An antibody against this N-acetyltransferase family protein from Enterobacterales faces a chemically mixed site. Glutamates, arginines and asparagines lie among aromatic rings on helices, strands and loops, so a binder must cover nonpolar surface while giving partners to the polar groups it takes away from water.

Target sequence: MIIRKATSEDLNAVCSIYNYAIVNTAATFDTEEKSPEYFMEFINNSEFFHYLCVAIDNGIVTGFAGLYPFSRRKAYAGLSELTCYVNPEYHGQSLGTEMCRHVNDYAEHSGLNTVLALFNSNNTPMRKICEHLGYTPRGEMVEVAFKQGQYQSLKIYQKHFRRK

Starting antibody Fv: VH: EVQLVESGGGLVQPGGSLRLSCAASGFTDEYTTDNWVRQAPGKGLEWVGQIRSKRSGYTTHYAESVKGRFTISRDDSKNSLYLQMNSLKTEDTAVYYCARRALFDEGKFYWGQGTTVTVSS VL: DIVMTQTPLSLSVTPGQPASISCKSSQSLQSIKGGDYFNWVLQKPGQSPQRLIYEASNRDSGVPDRFSGSGSGTDFTLKISRVEAEDVGVYYCMQDFDGLTFGQGTKLEIK

This is the structural model for those sequences.
């Protein structure tokens, strides 16, 4: 298994993994499938901080993880959100943990102040990944999204990087 | 109050080298992205390349027309941006502007006055 | 690479009349978080460029309200409601999605 920075050639696979989650799960609160162009912002050279990596096994993209701005409002420039999704055919291989570890290391060395993880309260794998990687729970928004015929709750976890 | 001032332009022969400097003053933003933009005589603006802030890892990105020949660097201790130009061609003749985007200042673009590079035999 | 295509390339306007400039991007410039990686830049005769509009529709400080930007994704428009003599120069659209790329420029002249 190799984890590396994504290129434009990876975006079809990244998009397929994310669209599976949109259509088949409540792991994302997005309800409309995306095109590969949606993910171009994660790899482009803009003023905003973005990062996208992929996990590769035998030439197949098995997952992706990344960071994107919490908000385009300038005061939040040091704050990014974590995204992490695993190809459904590769579940249960510690893939999420290793990708999120890679992304957190990248965030720390890039001078970000804080990374937030926002995930469905029923997403036990993501909660365990965050706790293992040193995130602190910051709250829960109860029943804030409607998907799969019911209201979903959102957990908020934070990793803060101390600046000198 | 903020200011960008380019220097180092001049006449140079094809195949030669030249180093441009851009002095920045009055900036306190840690998320500045610095650009070089050029304008050939009678032509429009053409982006040359960029260097991101220290916090963004000083990553660089270049236009294809200059890739492999030009190198952008910055020295934050001297508040300076540089453009090293090698293997110069007549097509590189232009006024060269430095431009800084200060993210924490509403993403404002600041431009210098330009410095002229002439590449001819 | 992102190509920016401006129309028209030249514009001659009677003072007090409106002007409109269009720009098309070869790909979407829309951000996941809303807004667009799109700007309008003016270069007056003998001067350095200056930005007028950022994020497609936001005027920079000091830009008169007769300038307005609109559009999203791939299609953008700059409008000047009443052209004044000080508005002469070359107008460029500029993307900042990936590096910077400029349109060809639109030269605005009075008369």
């Amino acid at each position: 298994m190799i984890i590396r920075k994504a290129t434009s050639e990876d975006l079809n696979a990244v998009c397929s993994i994310y669209n599976y989650a949109i259509v088949n799960t409540a792991a994302t609160f997005d309800t409309e499938e995306k095109s590969p162009e949606y993910f171009m912002e994660f790899i482009n050279n803009s003023e905003f901080f973005h990062y996208l990596c992929v996990a590769i096994d035998n030439g197949i993209v098995t997952g992706f993880a990344g960071l994107y701005p919490f908000s385009r409002r300038k005061a939040y420039a040091g704050l990014s959100e974590l995204t992490c999704y695993v190809n459904p055919e590769y579940h249960g291989q510690s893939l999420g943990t290793e990708m999120c570890r890679h992304v957190n290391d990248y965030a720390e060395h890039s001078g970000l102040n804080t990374v937030l993880a926002l995930f469905n309260s029923n997403n036990t794998p993501m909660r365990k990944i965050c706790e293992h990687l040193g995130y602190t729970p910051r709250g829960e928004m109860v029943e804030v999204a409607f998907k799969q015929g019911q209201y979903q709750s959102l957990k908020i976890y934070q990793k803060h990087f101390r600046r000198k | 109050e903020v200011q960008l001032v380019e220097s180092g332009g001049g006449l140079v022969q094809p195949g030669g080298s030249l180093r441009l400097s851009c002095a920045a003053s009055g900036f306190t933003d840690e998320y500045t992205t610095d650009n070089w933009v050029r304008q050939a005589p009678g032509k429009g603006l053409e982006w040359v390349g960029q260097i991101r802030s220290k916090r963004s890892g000083y990553t660089t990105h270049y236009a294809e027309s200059v890739k492999g020949r030009f190198t952008i660097s910055r020295d934050d201790s001297k508040n300076s941006l540089y453009l090293q130009m090698n293997s110069l061609k007549t097509e590189d003749t232009a006024v060269y502007y430095c431009a800084r985007r200060a993210l924490f200042d509403e993403g404002k673009f600041y431009w210098g006055q330009g410095t002229t590079v002439t590449v001819s035999s | 690479d992102i190509v920016m295509t401006q129309t028209p390339l030249s514009l001659s306007v009677t003072p007090g009349q409106p002007a409109s400039i269009s720009c098309k991007s070869s790909q979407s410039l829309q951000s996941i978080k809303g807004g667009d990686y799109f700007n309008w830049v003016l270069q007056k005769p003998g001067q350095s460029p200056q930005r007028l509009i950022y994020e497609a529709s936001n005027r920079d400080s000091g830009v008169p309200d007769r300038f307005s930007g609109s559009g999203s994704g791939t299609d953008f428009t700059l409008k000047i409601s009443r052209v004044e003599a000080e508005d002469v120069g070359v107008y460029y659209c500029m993307q900042d999605f990936d590096g910077l790329t400029f349109g060809q420029g639109t030269k605005l002249e009075i008369k």

All structures and binding effects described here come from computation, and none has been measured. Numbering runs sequentially along each chain. Antibody residues carry the prefix VH or VL, and unprefixed residues belong to the target. Each mutant is compared with the parent sequence, the best design up to that point.

## Mutant 1: CDR-L1 and CDR-L3

VL Y37→H + VL F97→Y is predicted to weaken binding greatly. In the parent sequence, VL Y37 hydrogen-bonds to E41, and VL F97 rests against M40, E41 and N44. The mutant cannot be placed reliably on the target, and the two effects cannot be separated here.

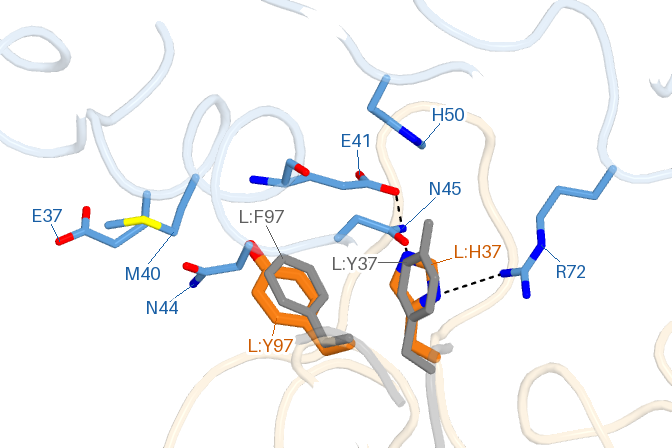
VL Y37→H + VL F97→Y near M40, E41 and N44, with old side chains gray, new ones orange and target residues blue. Only one of the repeated predictions is pictured each time, with dashes for its possible hydrogen bonds; the text goes by what most predictions agree on, which may be fewer bonds.

## Mutant 2: CDR-L3

With VL D98→S, predicted affinity increases. The aspartate lies against N44, whereas serine only grazes it. Elsewhere, VH Y31 leaves A77 and gathers on F49 with VH R55 and VH F104. Removing a charge that has no salt-bridge partner may lower the cost of shedding water. The mutation is carried forward.

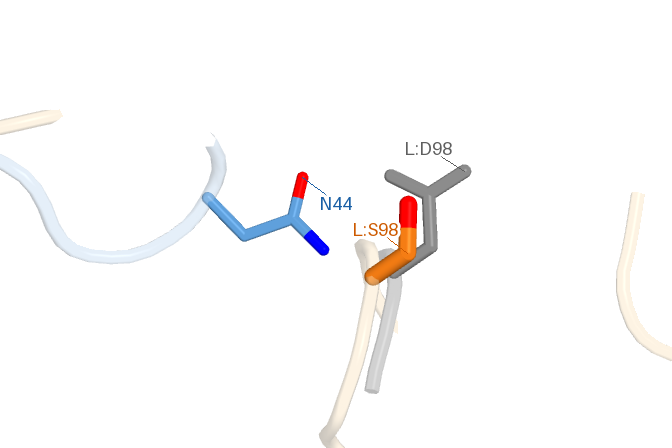
VL D98→S beside N44, with the old binder laid onto the new pose.

## Mutant 3: CDR-H2 and CDR-L1

For VH R52→L + VL D36→N, predicted binding is much weaker. VH R52 hydrogen-bonds to the N44 backbone and lies against E47, while leucine only brushes S46. VL N36 makes marginal contact with R72. The antibody shifts, and VH T33 and VH S56 lose their hydrogen bonds to E47.

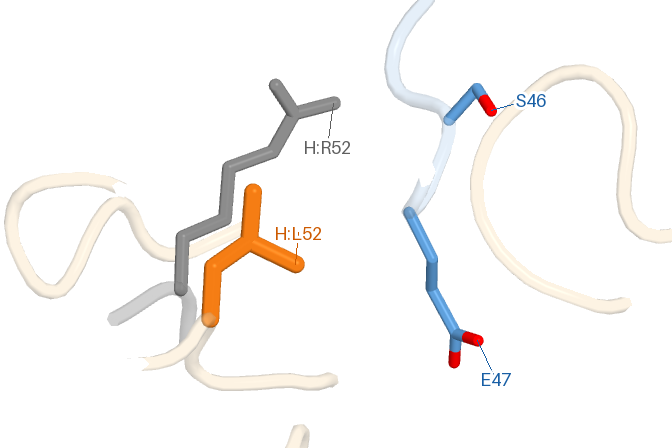
VH R52→L near S46 and E47, with the old binder laid onto the new pose.

## Mutant 4: CDR-H2

VH R52→L alone is predicted to weaken binding sharply. Leucine cannot replace arginine's hydrogen bond to the N44 backbone, which may matter in this parent sequence, although no dependable model of the complex emerges.

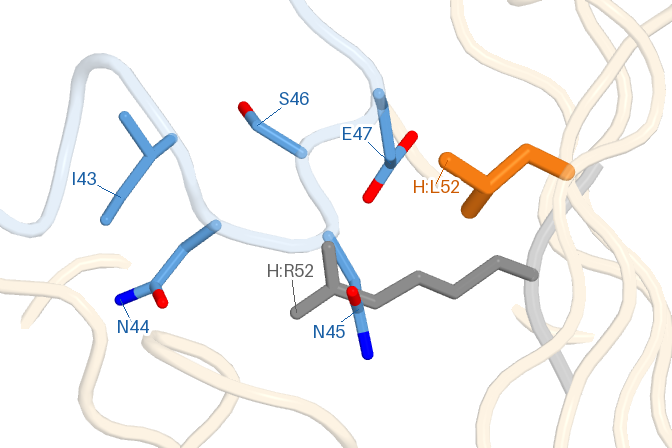
VH R52→L beside the target stretch from I43 to E47.

## Mutant 5: CDR-L1

With VL D36→N alone, predicted affinity decreases. The aspartate has no persistent target contact, and asparagine just reaches R72. The antibody nevertheless moves, drawing VH Y31 and VH R55 away from F49, so the effect may be indirect.

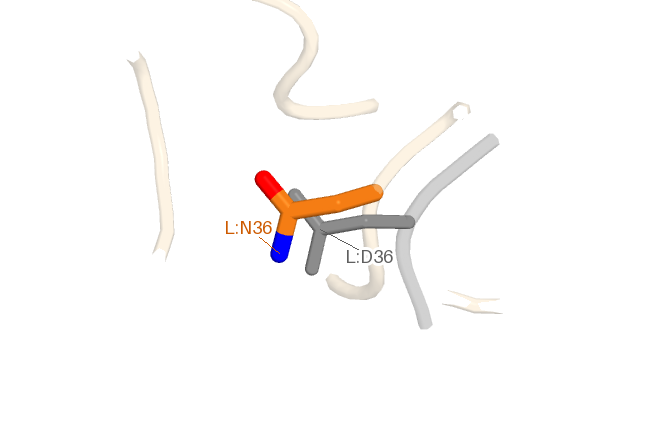
VL D36→N, with the old binder laid onto the new pose and no target residue close enough to draw.

## Mutant 6: CDR-H3

VH R101→Y makes predicted binding much weaker. Arginine hydrogen-bonds to N45, although it sits near the like-charged R72. Tyrosine bonds to E47 and K74 instead, but in a shifted complex where E47 loses VH T33 and VH S56 and approaches the acidic VL E55. These costs may outweigh the new bonds.

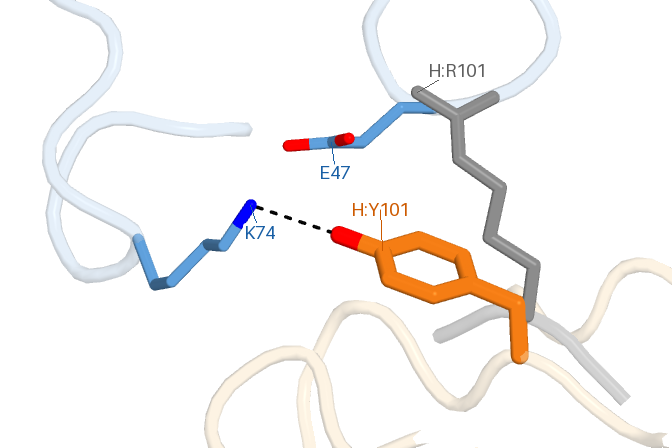
VH R101→Y near E47 and K74, with the old binder laid onto the new pose.

## Mutant 7: CDR-H2 and CDR-L1

Predicted affinity decreases steeply with VH S56→I + VL Y37→E. In the parent sequence, VH S56 hydrogen-bonds to E47, and VL Y37 to E41 and N45. Isoleucine lacks the hydroxyl, and glutamate could repel E41. Either might be responsible, and the mutant's position on the target is uncertain.

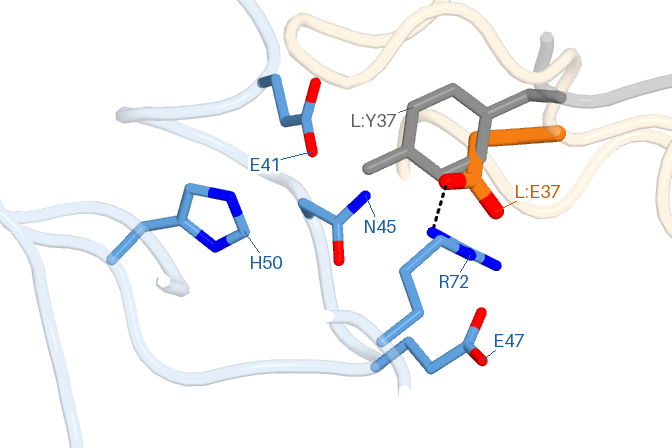
VL Y37→E among E41, N45, E47, H50 and R72.

## Mutant 8: CDR-H3

VH R101→N is predicted to weaken binding. Asparagine removes the positive charge near R72, but it loses the bond to N45 and finds no lasting partner. The bonds from VH T33 and VH S56 to E47 also disappear, so relieving repulsion is apparently not enough.

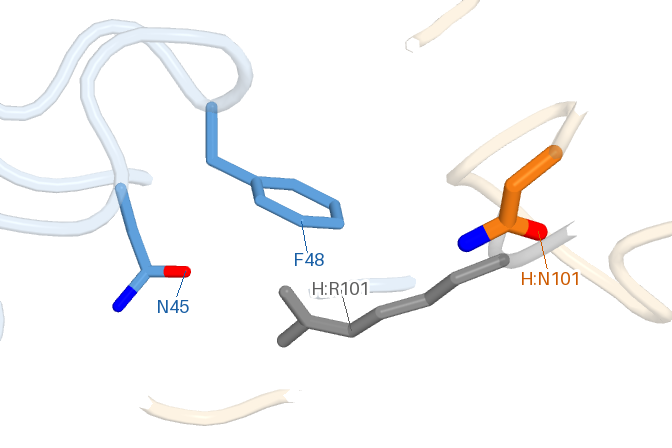
VH R101→N near N45 and F48.

## Mutant 9: CDR-L3

With VL F97→Y alone, predicted binding is far weaker. The ring still covers M40 and E41, and tyrosine bonds to the E41 backbone. However, the backbone hydrogen bond to N44 is lost, as is the bond from VL Y37 to N45. Accommodating the hydroxyl may disturb this polar network.

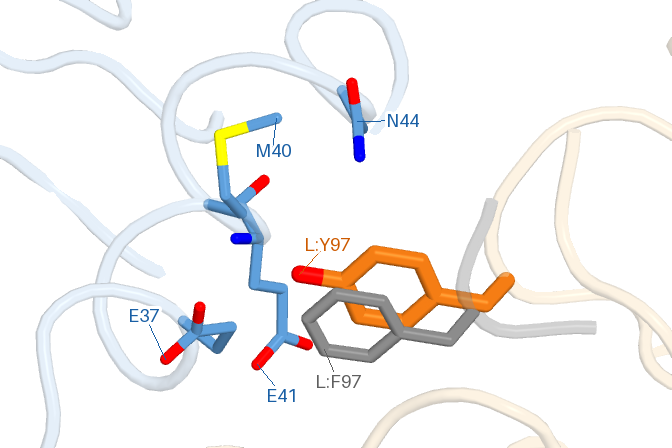
VL F97→Y against E37, M40, E41 and N44.

## Mutant 10: CDR-H1 and CDR-H2

VH T28→Y + VH R52→L is predicted to strengthen binding. VH Y28 gives up threonine's hydrogen bond to K74 and makes no consistent contact. VH L52 loses the bond to the N44 backbone but settles against S46 and E47. As the antibody repositions, VH D29 forms a salt bridge with K74, and VH R55 bonds to the G111 backbone.

VH R52→L alone fares badly in the same parent sequence, so VH T28→Y changes how the leucine is tolerated, though its contacts do not explain why. Both mutations are carried forward.

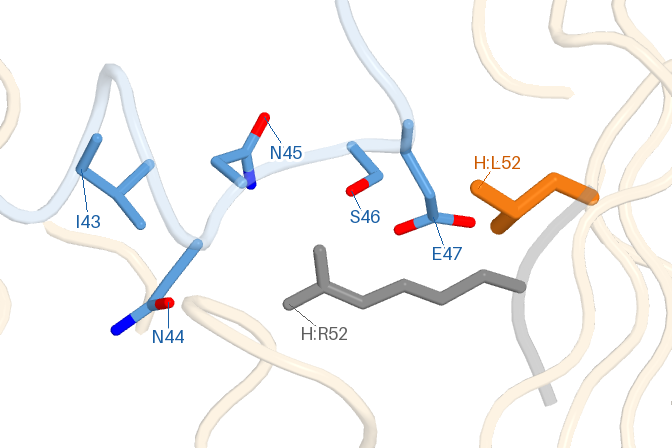
VH R52→L alongside N44, N45, S46 and E47.

## Mutant 11: CDR-H3

VH R101→H greatly decreases predicted affinity. In the new parent sequence, arginine forms a salt bridge with E47. Histidine, shorter and mostly neutral, retains a hydrogen bond but probably offsets the charge less well. The bridge from VH D29 to K74 is also lost.

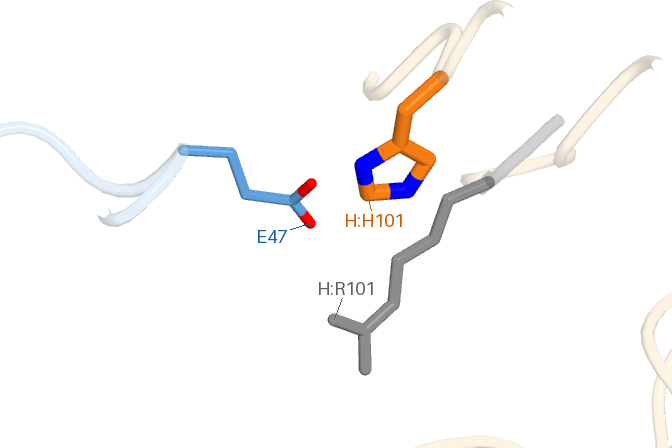
VH R101→H beside E47.

## Mutant 12: CDR-L3

For VL S98→Y, predicted binding is much weaker. Serine now hydrogen-bonds to the N44 backbone, whereas tyrosine simply leans on N44. VL Y37 and VL F97 both lose contact with N45, suggesting that the bulky ring unsettles its neighbours.

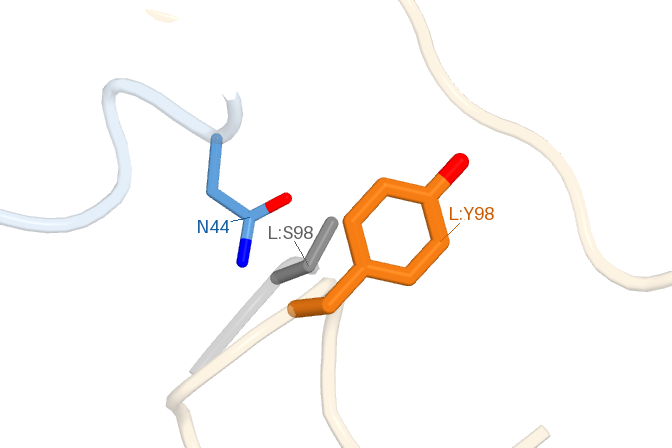
VL S98→Y beside N44.

## Mutant 13: CDR-H1 and CDR-L1

VH T33→K + VL Y37→E is predicted to weaken binding severely. VH T33 hydrogen-bonds to E47, and VL Y37 to both E41 and R72. Their charged replacements yield no trustworthy complex. Repulsion from E41 is again plausible, but neither mutation is tested alone.

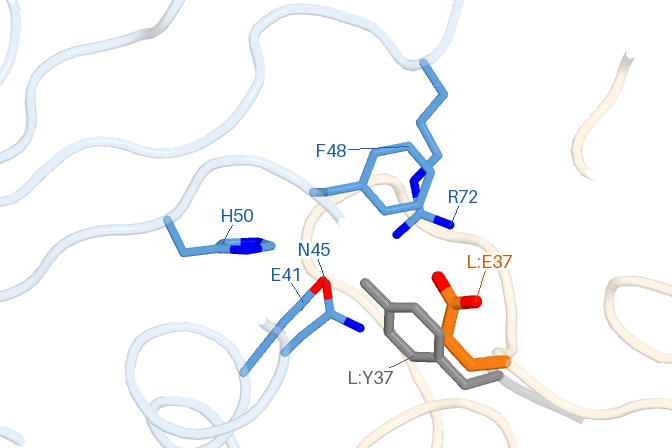
VL Y37→E near E41, N45 and R72, with the mutant laid onto the earlier pose.

## Mutant 14: CDR-H1

With VH T33→L, predicted binding is stronger. Leucine gives up threonine's hydrogen bond and only skims E47, which also loses its salt bridge with VH R101. In exchange, VH Y31 and VH R55 meet F48, and VH R55 bonds to the S110 backbone. The benefit seems to come from these neighbouring contacts, and the mutation joins the parent sequence.

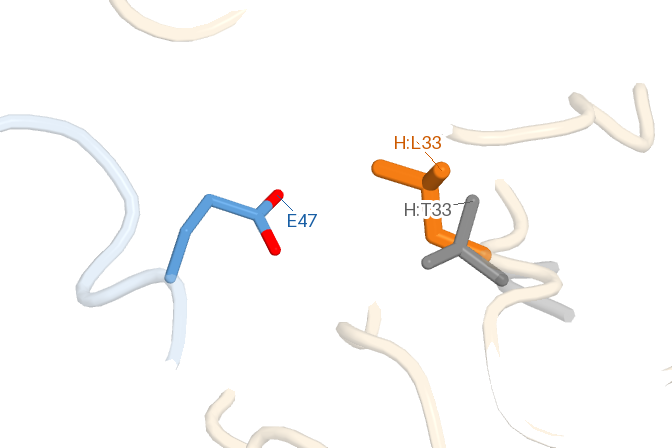
VH T33→L beside E47.

## Mutant 15: CDR-H2

With VH R55→Y, predicted affinity decreases sharply. Arginine lies along F48 and donates hydrogen bonds to the S110 and G111 backbone. Tyrosine probably cannot do both jobs, although the mutant has no reliable structure to inspect.

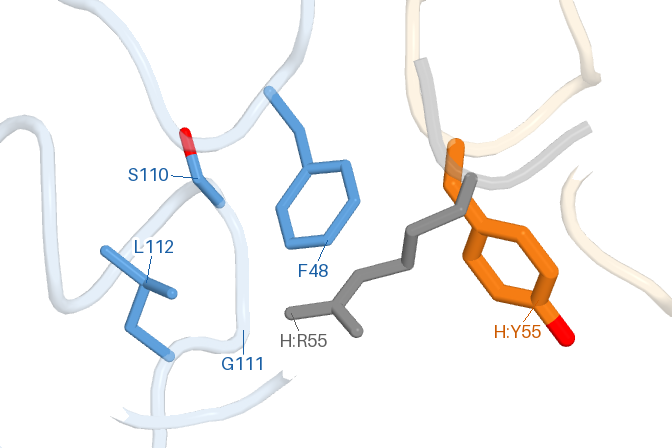
VH R55→Y near F48, S110, G111 and L112, with the mutant laid onto the earlier pose.

## Mutant 16: CDR-L3

VL F97→V is predicted to weaken binding greatly. Phenylalanine spans M40, E41 and N44, whereas valine ends up on a different patch, at I2, N58 and G59. The small branched side chain may offer too little surface to hold the antibody in place.

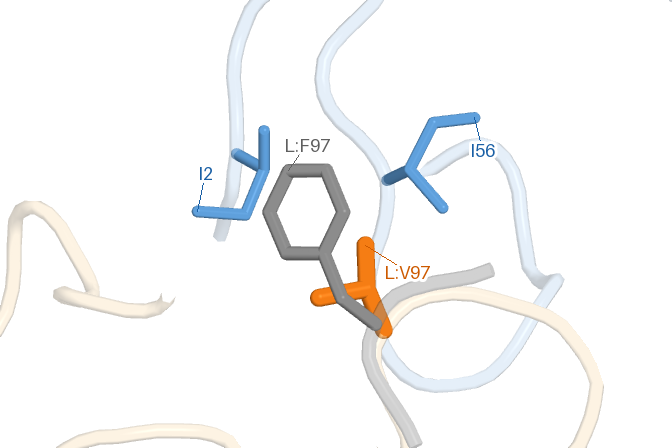
VL F97→V near I2 and I56, with the old binder laid onto the new pose.

## Mutant 17: CDR-H2 and CDR-L3

For VH R55→Y + VL S98→Q, predicted binding is far weaker. The mutations replace the arginine that reaches F48, S110 and G111 and the serine against N44, and the bound arrangement is left unresolved. VH R55→Y is already very costly alone, so the glutamine's contribution is unknown.

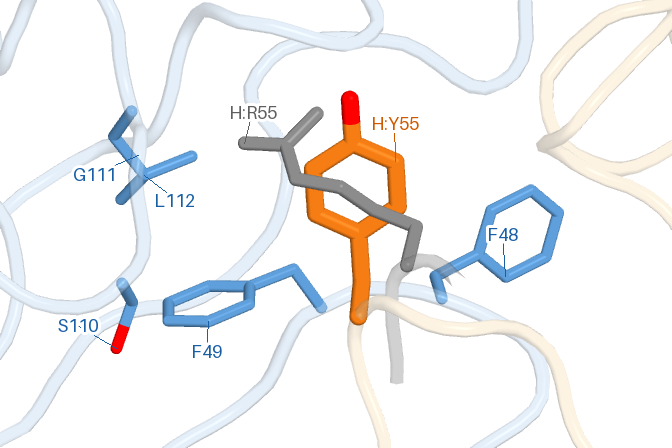
VH R55→Y among F48, F49, S110, G111 and L112.

## What the target wants

The best design is mutant 14, which carries VH T28→Y + VH T33→L + VH R52→L + VL D98→S. Its predicted binding is much stronger than that of the starting antibody, and its interface is modelled with confidence.

Final sequence: VH: EVQLVESGGGLVQPGGSLRLSCAASGFYDEYTLDNWVRQAPGKGLEWVGQILSKRSGYTTHYAESVKGRFTISRDDSKNSLYLQMNSLKTEDTAVYYCARRALFDEGKFYWGQGTTVTVSS VL: DIVMTQTPLSLSVTPGQPASISCKSSQSLQSIKGGDYFNWVLQKPGQSPQRLIYEASNRDSGVPDRFSGSGSGTDFTLKISRVEAEDVGVYYCMQDFSGLTFGQGTKLEIK

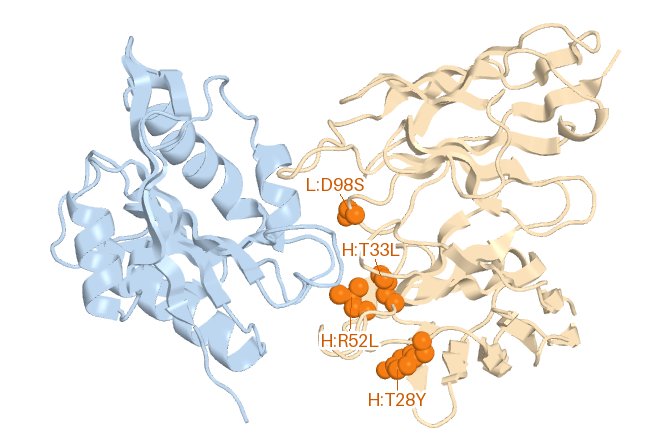
The final complex, with the target pale blue, the binder pale orange and side chains that differ from the start as orange spheres.

Around M40, E41 and N44, the predictions favor phenylalanine at VL 97 over tyrosine or valine, and a small neutral serine at VL 98 over aspartate or tyrosine. They also favor keeping VL D36 and the hydrogen-bonding ring of VL Y37, although the latter is changed only in double mutants.

Along the loop from N45 to F49, they favor arginine at VH 55, which covers F48 and reaches nearby backbone carbonyls. Leucine suits VH 52 when VH Y28 accompanies it, and suits VH 33 in that background. VH R101 is preferred to tyrosine, asparagine and histidine, despite having no steady contact in the final model.

That model also uses VH Y31, VH L103, VH F104 and VL I32 to cover target aromatic rings, and the VH S56 hydroxyl to partner E47. Salt bridges join VH D29 to K74, VL K33 to E81 and VL E55 to R72. None of these positions is varied alone. Overall, the predictions favor preserving this spread of nonpolar and polar contacts, and avoiding mutations that gain a local hydrogen bond at the expense of the surrounding network.